Researcher: The target is an HTH arsR-type domain-containing protein, with this sequence: MTKCDDFFRALSDETRQSILKMLERGQMCVCEIVRAFDVSQPTISHHLDILKRAGLIESERKGQNIYYSLNKNWFKECCCDFLSMFECCLDMVKTDKVAEKAKKIKQTARRTKKG

The starting design is an 86-residue minibinder: PPALTSKQTAVAFVRMIKNVFSELLPPFEGLSDDEKVDAFEKLLKSPEEGVKKNPGKVSKAMQDFLKQLTEYFVIFKKQFEKEKAQ

Structure prediction before any mutation:
């Protein structure tokens, strides 16, 4: 059980993956996103709420519009968490936080096996 | 521009994840595109083996993510090889 489970669940949907791809280049308002998908704005807004609740995107109100952007740090942290679950990746991970988390996961697994 | 097809989405998603993994894993930093794709493929197979050996260590959400990413990688690699041959 990790704090990133909602992140990975939110990532698994094809529409949400496409939205995230669009946001790679910069922030977008709801209208720009809806225009690309040929689906209703309530449908897109629902996906955006899921992504925001899972931490994949952030929102900022600019005048009358809400703009969404990638939460790149959380994206990297959860990808690091994923990679750190596998022993082959523990020594390859760059960040101090991810390295410490990987060590804790490994220590917990060893304790479980010895019990 | 029109919405991505399922195939285009799979390719774009793999490329996005590969780029993030490349930033997080220093050994990827100096590799060519061909080498990065090969290293990424090997990386995807390694977690699959780890999940089979330690099923309680990996959450269902992470298992599903890995399964989907692996399925998408097949599509991505076919497209990558096609573009290389051109």
């Amino acid at each position: 059980m990790t704090k990133c489970d909602d992140f990975f669940r939110a990532l698994s949907d094809e529409t949400r993956q496409s939205i995230l791809k669009m946001l790679e280049r910069g922030q977008m308002c709801v209208c720009e996103i809806v225009r690309a998908f040929d689906v209703s704005q309530p449908t897109i807004s629902h996906h955006l709420d899921i992504l925001k609740r899972a931490g994949l995107i952030e929102s900022e109100r600019k005048g009358q519009n809400i703009y969404y952007s990638l939460n790149k740090n959380w994206f990297k942290e959860c990808c690091c968490d994923f990679l750190s679950m596998f022993e082959c990746c523990l020594d390859m991970v760059k960040t101090d936080k991810v390295a410490e988390k990987a060590k804790k996961i490994k220590q917990t697994a060893r304790r479980t096996k010895k019990g | 521009p029109p919405a991505l097809t399922s195939k285009q989405t799979a390719v774009a998603f793999v490329r996005m994840i590969k780029n993030v993994f490349s930033e997080l894993l220093p050994p990827f930093e100096g590799l060519s595109d061909d080498e990065k794709v090969d290293a990424f493929e090997k990386l995807l197979k390694s977690p699959e083996e780890g999940v089979k050996k330690n099923p309680g260590k990996v959450s269902k959400a992470m298992q599903d993510f890995l399964k989907q990413l692996t399925e998408y990688f097949v599509i991505f690699k076919k497209q990558f090889e096609k573009e290389k041959a051109q």

How does it sit?

Modeller: The structures and outcomes here all come from computational prediction, with nothing measured. The binder's first helix lays F13, M16, I17, V20, F21 and L24 along a largely hydrophobic target surface that includes L11, F75, C79 and L83. Its second helix reaches target F86 and C89. Its third covers target F8 and F82 and makes hydrogen bonds to S12 and Q17.

Researcher: What does L to V at position 24 of the binder do?

Modeller: It is predicted to impair binding. Leucine, in the first helix, rests against target C79, C80 and L83. Valine keeps C80 and picks up K76, T95 and a backbone hydrogen bond to K94, but loses C79 and L83, while binder M16 leaves target L20. The shorter side chain probably fills this hydrophobic patch less well. The starting design remains the incumbent, our best so far.

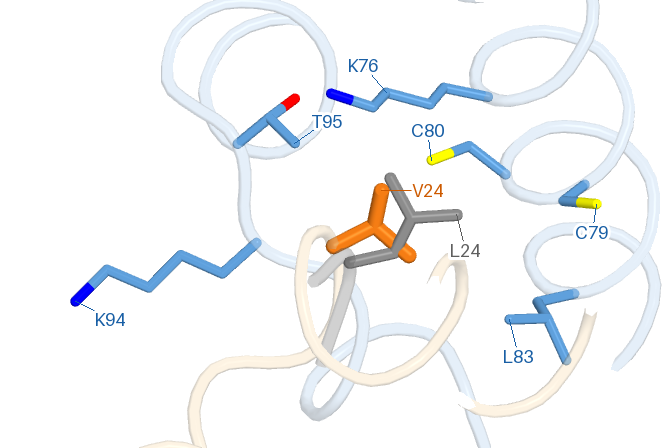
L to V at position 24, with the old side chain gray, the new one orange, and target residues including C79, C80 and L83 blue. Throughout, dashed lines are the polar contacts of just the one model drawn; some don't hold up in repeat predictions, and the text doesn't count them.

Researcher: And P to D at position 27, with M to K at position 62?

Modeller: The pair is predicted to improve binding, and this mutant becomes the incumbent. In the loop, aspartate gives up proline's contact with target M92. In the third helix, lysine loses target T2 but still lies against F8, F82 and M85, and adds a salt bridge to D81. Its long carbon chain can plausibly stand in for methionine while its tip meets the acid, though neither substitution can be credited alone.

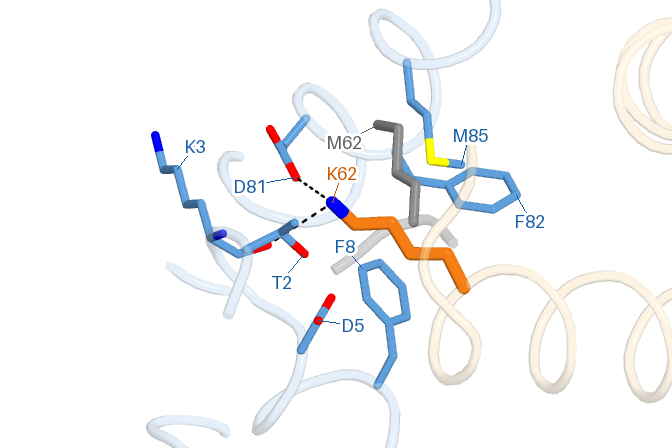
M to K at position 62, with target F8, D81, F82 and M85.

Researcher: What about P to F at position 1, with F to E at position 21?

Modeller: Predicted binding is severely impaired, and the mutant has no reliable pose. Binder P1 only grazes target R35 and A36, whereas F21 sits against C79, F82 and L83. A charge in that oily patch is the likelier culprit, but the two effects are not separated.

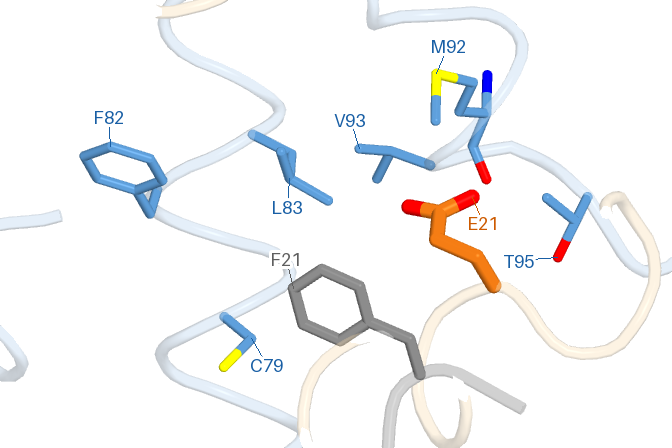
F to E at position 21, with target C79, F82 and L83.

Researcher: Y to L at position 72?

Modeller: This is predicted to impair binding greatly. The tyrosine, in the third helix, leans on target Q17 and hydrogen-bonds to it. Leucine cannot make that bond, but without a trustworthy pose for the mutant, the cause is unclear.

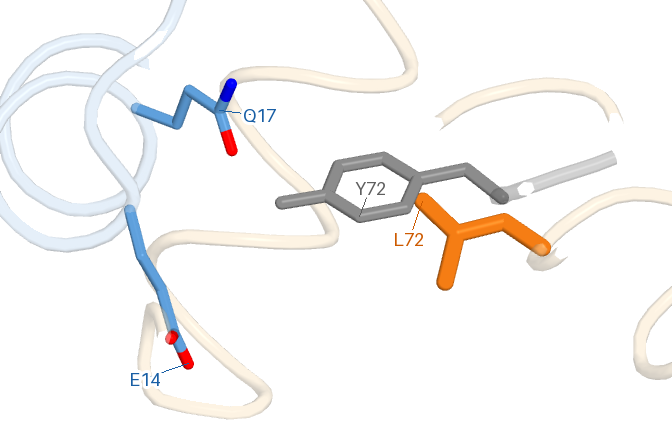
Y to L at position 72, laid onto the earlier design's pose, with target E14 and Q17.

Researcher: How does I to E at position 17 fare?

Modeller: Here the prediction is a large impairment of binding. Isoleucine in the first helix touches target F75, and with glutamate the binder cannot be placed confidently. Shielding a carboxylate from water beside an aromatic ring is probably too costly.

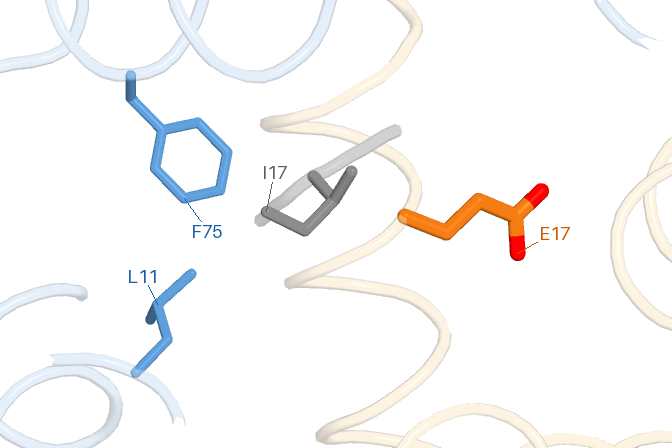
I to E at position 17, with target L11 and F75.

Researcher: P to M at position 47?

Modeller: Binding is predicted to improve. Proline in the second helix touches only target F86, while methionine reaches F82 as well, and its flexible, nonpolar chain likely fits well against both rings. Elsewhere, binder P26 and D27 meet target M92, and binder S46 meets C88, although binder V58 leaves M85 and Y72 stops leaning on Q17. The new incumbent carries D27, M47 and K62.

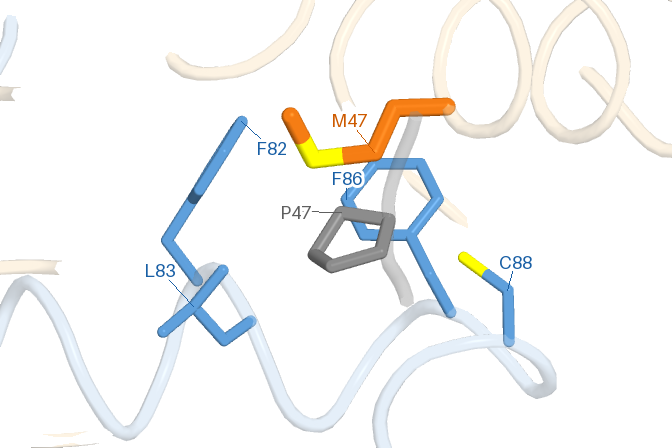
P to M at position 47, with target F82, L83, F86 and C88.

Researcher: A to S at position 61?

Modeller: Predicted binding is about unchanged. Serine keeps alanine's contact with target D5 and adds a hydrogen bond to it, while binder K62 gains one to target T2. Such bonds may merely replace bonds to water. The incumbent keeps alanine.

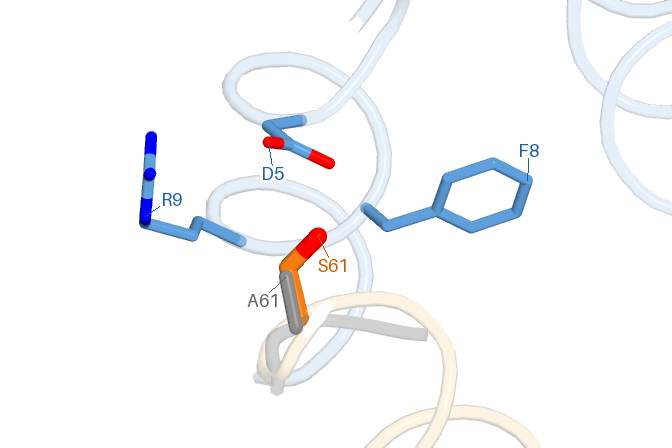
A to S at position 61, with target D5, F8 and R9.

Researcher: What happens with D to M at position 27?

Modeller: The substitution is predicted to make little difference. The incumbent's aspartate touches target M92, but methionine finds no lasting partner, and binder Y72 settles back against target Q17. This loop position seems to contribute little, and aspartate stays.

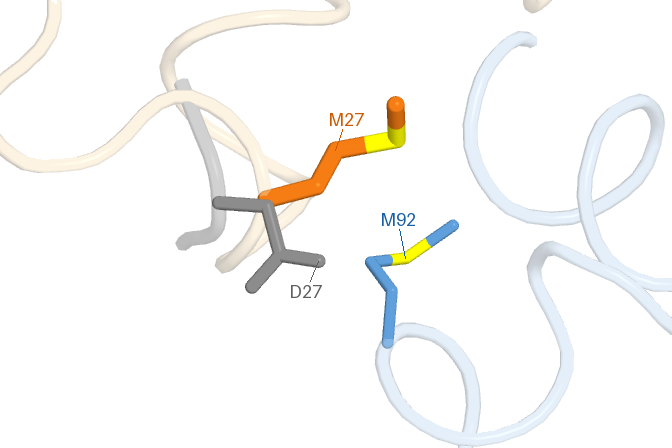
D to M at position 27, with target M92.

Researcher: L to S at position 4, together with F to Y at position 65?

Modeller: Together they are predicted to impair binding heavily, leaving no dependable pose. Binder L4 lies against target K21, and F65 nestles among F8, L11 and F82. Serine removes nonpolar surface, while tyrosine may push a hydroxyl into a snug hydrophobic site. Either or both could be responsible.

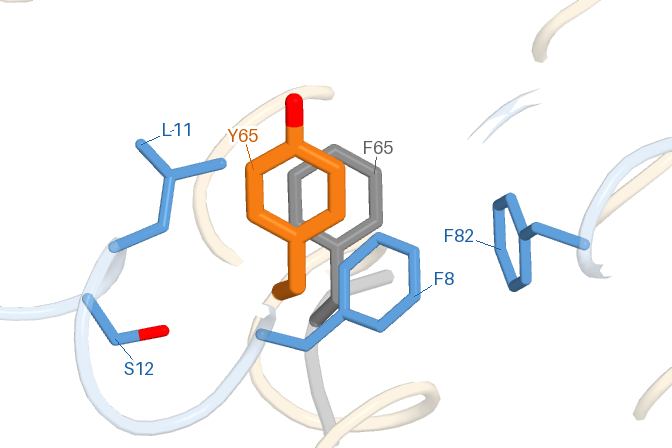
F to Y at position 65, with target F8, L11, S12 and F82.

Researcher: M to L at position 16, with V to I at position 51?

Modeller: This mutant is predicted to bind about as well as the incumbent, which stays. Methionine in the first helix spans target L20, E24 and F75, and leucine keeps only F75. In the second helix, isoleucine touches target F86 just as valine does. The lost contacts appear dispensable, unless the other substitution offsets them.

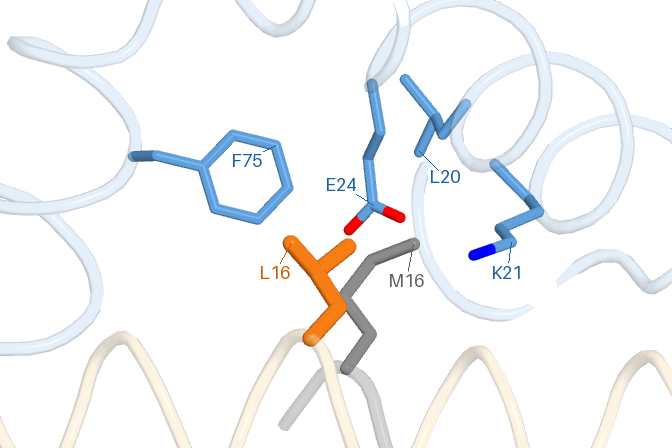
M to L at position 16, with target L20, K21, E24 and F75.

Researcher: V to I at position 20?

Modeller: No real change in binding is predicted. Isoleucine retains valine's contacts with target F75 and C79 but loses K76, and binder I17 slips off F75. The extra carbon seems to rearrange the fit without bettering it, so valine remains.

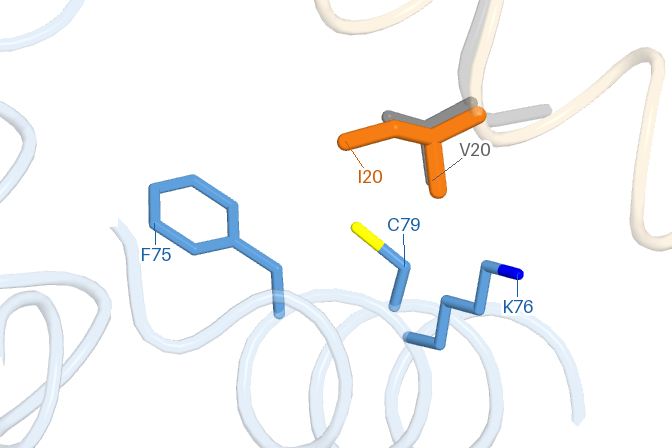
V to I at position 20, with target F75, K76 and C79.

Researcher: F to H at position 13, plus L to Q at position 43?

Modeller: The predicted impairment of binding is large, and no convincing pose emerges. Binder F13 rests on target L11 and Q17, while L43, in the second helix, just brushes L83, C88 and C89. Both substitutions make a hydrophobic position more polar, which could disturb the interface or the binder's own fold. The blame cannot be divided.

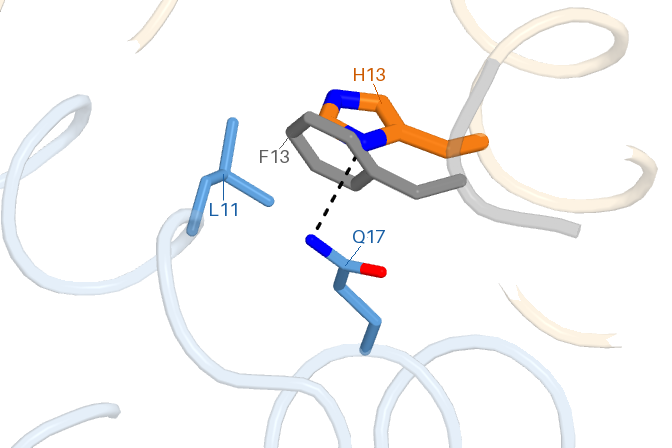
F to H at position 13, with target L11 and Q17.

Researcher: Y to N at position 72?

Modeller: Binding is predicted to stay about level, so tyrosine is kept. Asparagine loses the hydrogen bond to target Q17 and makes no stable contact of its own. That bond therefore looks optional in this incumbent. The contacts do not explain why leucine fares so much worse in the earlier one.

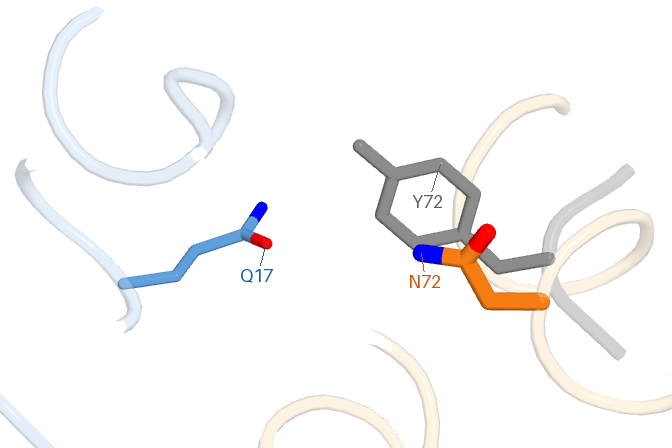
Y to N at position 72, with target Q17.

Researcher: K to H at position 62?

Modeller: Its predicted effect on binding is roughly neutral. In the incumbent, lysine forms salt bridges with target D5 and D81, hydrogen-bonds to the backbone of K3, and lies against F8, F82 and M85. Histidine keeps only F8 and F82. Covering those rings may matter more than pairing charges, which cautions against crediting the earlier gain to a salt bridge. Lysine stays.

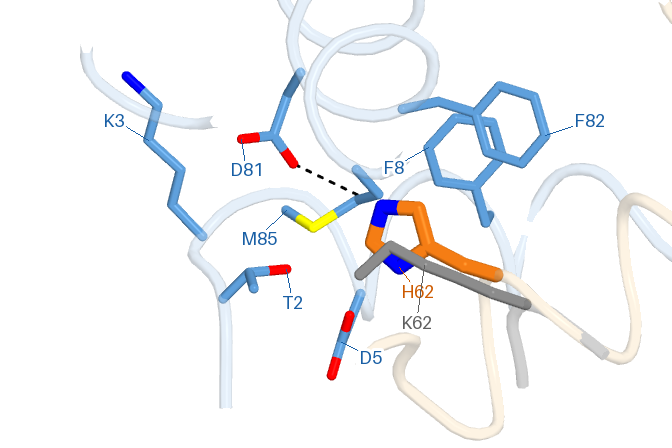
K to H at position 62, with target K3, D5, F8, D81 and F82.

Researcher: F to V at position 13?

Modeller: Predicted binding hardly moves, and phenylalanine is retained. Valine loses target L11 but holds Q17, which binder Y72 also leans on again. An aromatic ring seems unnecessary here, so the trouble with the H13 and Q43 mutant may come from histidine's polarity or from position 43.

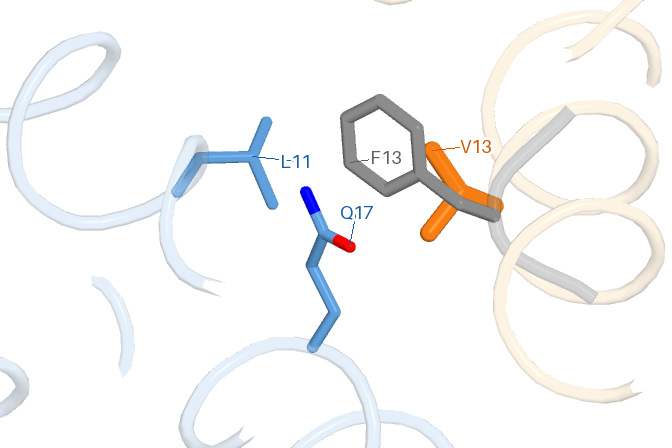
F to V at position 13, with target L11 and Q17.

Researcher: L to Y at position 24, with K to L at position 57?

Modeller: The two are predicted to leave binding much as it is, and neither is carried forward. Tyrosine keeps target C80 and trades C79 and L83 for K101. In the loop, where lysine scarcely reaches target M85, leucine meets F86 and C89. Valine at position 24 also loses C79 and L83, so tyrosine's bulk or the new L57 contacts may be compensating here.

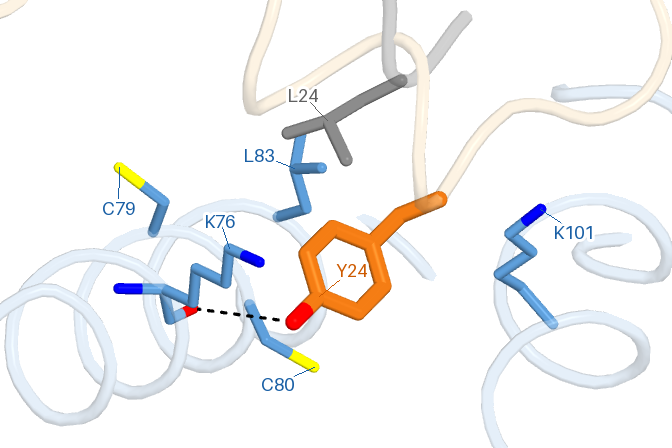
L to Y at position 24, with target C79, C80, L83 and K101.

Researcher: M to K at position 16?

Modeller: The prediction is for essentially unaltered binding. Like leucine, lysine keeps target F75 and lets go of L20 and E24, forming no salt bridge with that glutamate. Its carbon chain probably supplies enough contact while the charge stays in water. The incumbent keeps methionine.

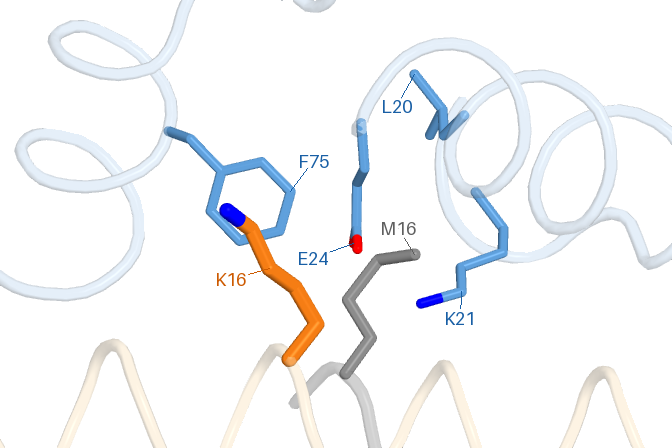
M to K at position 16, with target L20, K21, E24 and F75.

Researcher: Q to L at position 68?

Modeller: This is predicted neither to improve nor to impair binding appreciably. Glutamine in the third helix hydrogen-bonds to target Q17 and the backbone of S12. Leucine loses both bonds but still touches S12, and binder Y72 regains its packing against Q17. These bonds seem to add little net benefit, and the incumbent stands.

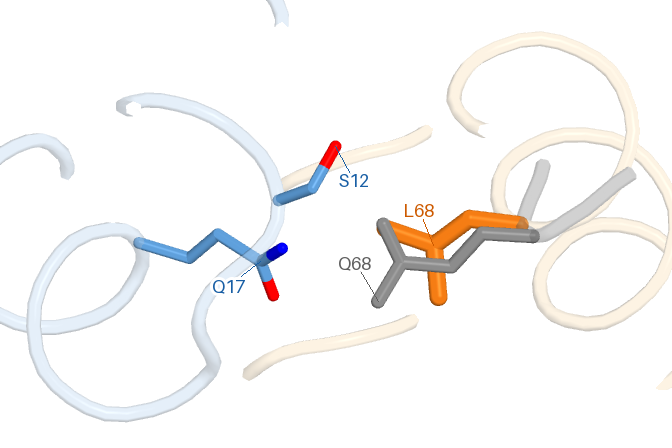
Q to L at position 68, with target S12 and Q17.

Researcher: F to H at position 21, with L to Q at position 25?

Modeller: This mutant is predicted to impair binding drastically, and its placement is unreliable. Binder F21 covers target C79, F82 and L83, and L25 continues along L83, M92 and V93. Polar groups probably suit this hydrophobic stretch poorly. That agrees with the glutamate mutant, although neither isolates position 21.

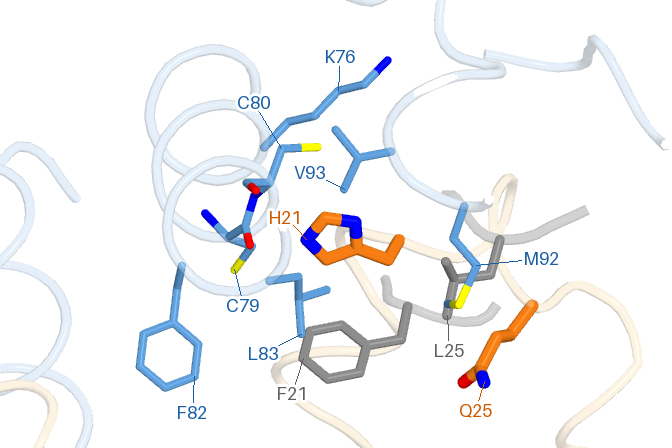
F to H at position 21 and L to Q at position 25, with target C79, F82, L83, M92 and V93.

Researcher: Which design comes out best overall?

Modeller: The incumbent with P to D at position 27, P to M at position 47 and M to K at position 62. It has a confidently modelled interface and is predicted to bind far better than the starting design.

Its sequence is: PPALTSKQTAVAFVRMIKNVFSELLPDFEGLSDDEKVDAFEKLLKSMEEGVKKNPGKVSKAKQDFLKQLTEYFVIFKKQFEKEKAQ

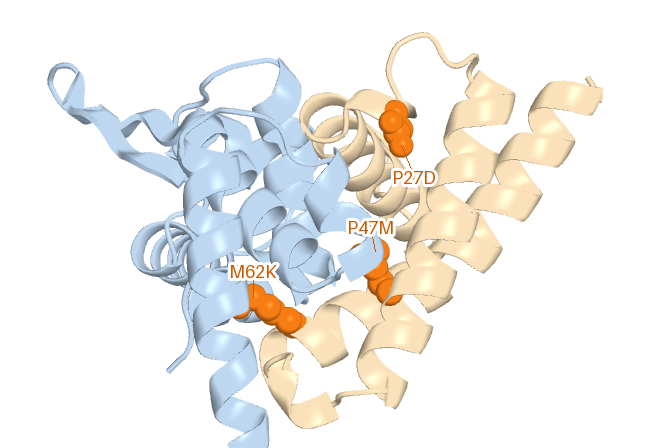
The final complex, with the target pale blue, the binder pale orange and the side chains that differ from the start as orange spheres.

Researcher: So what does this target want from a binder?

Modeller: The predictions favor nonpolar cover for target F8, F75, C79, F82, L83 and F86. On the binder, that means a hydrophobic residue at position 17, leucine over valine at 24, and methionine over proline at 47. They also favor keeping F21, L25 and F65, though that evidence comes from paired substitutions, which likewise leave L4 and L43 under suspicion. Position 62 accepts lysine or histidine against the target's aromatic rings.

Positions 16, 27, 61 and 68 tolerate changes in polarity, while 13 accepts valine and 20 accepts isoleucine. Extra hydrogen bonds to the target bring no clear predicted gain. The things to avoid are leucine at 72, even though asparagine is tolerated, and above all charged or polar side chains at 17 and probably 21, where the binder meets the target's hydrophobic face.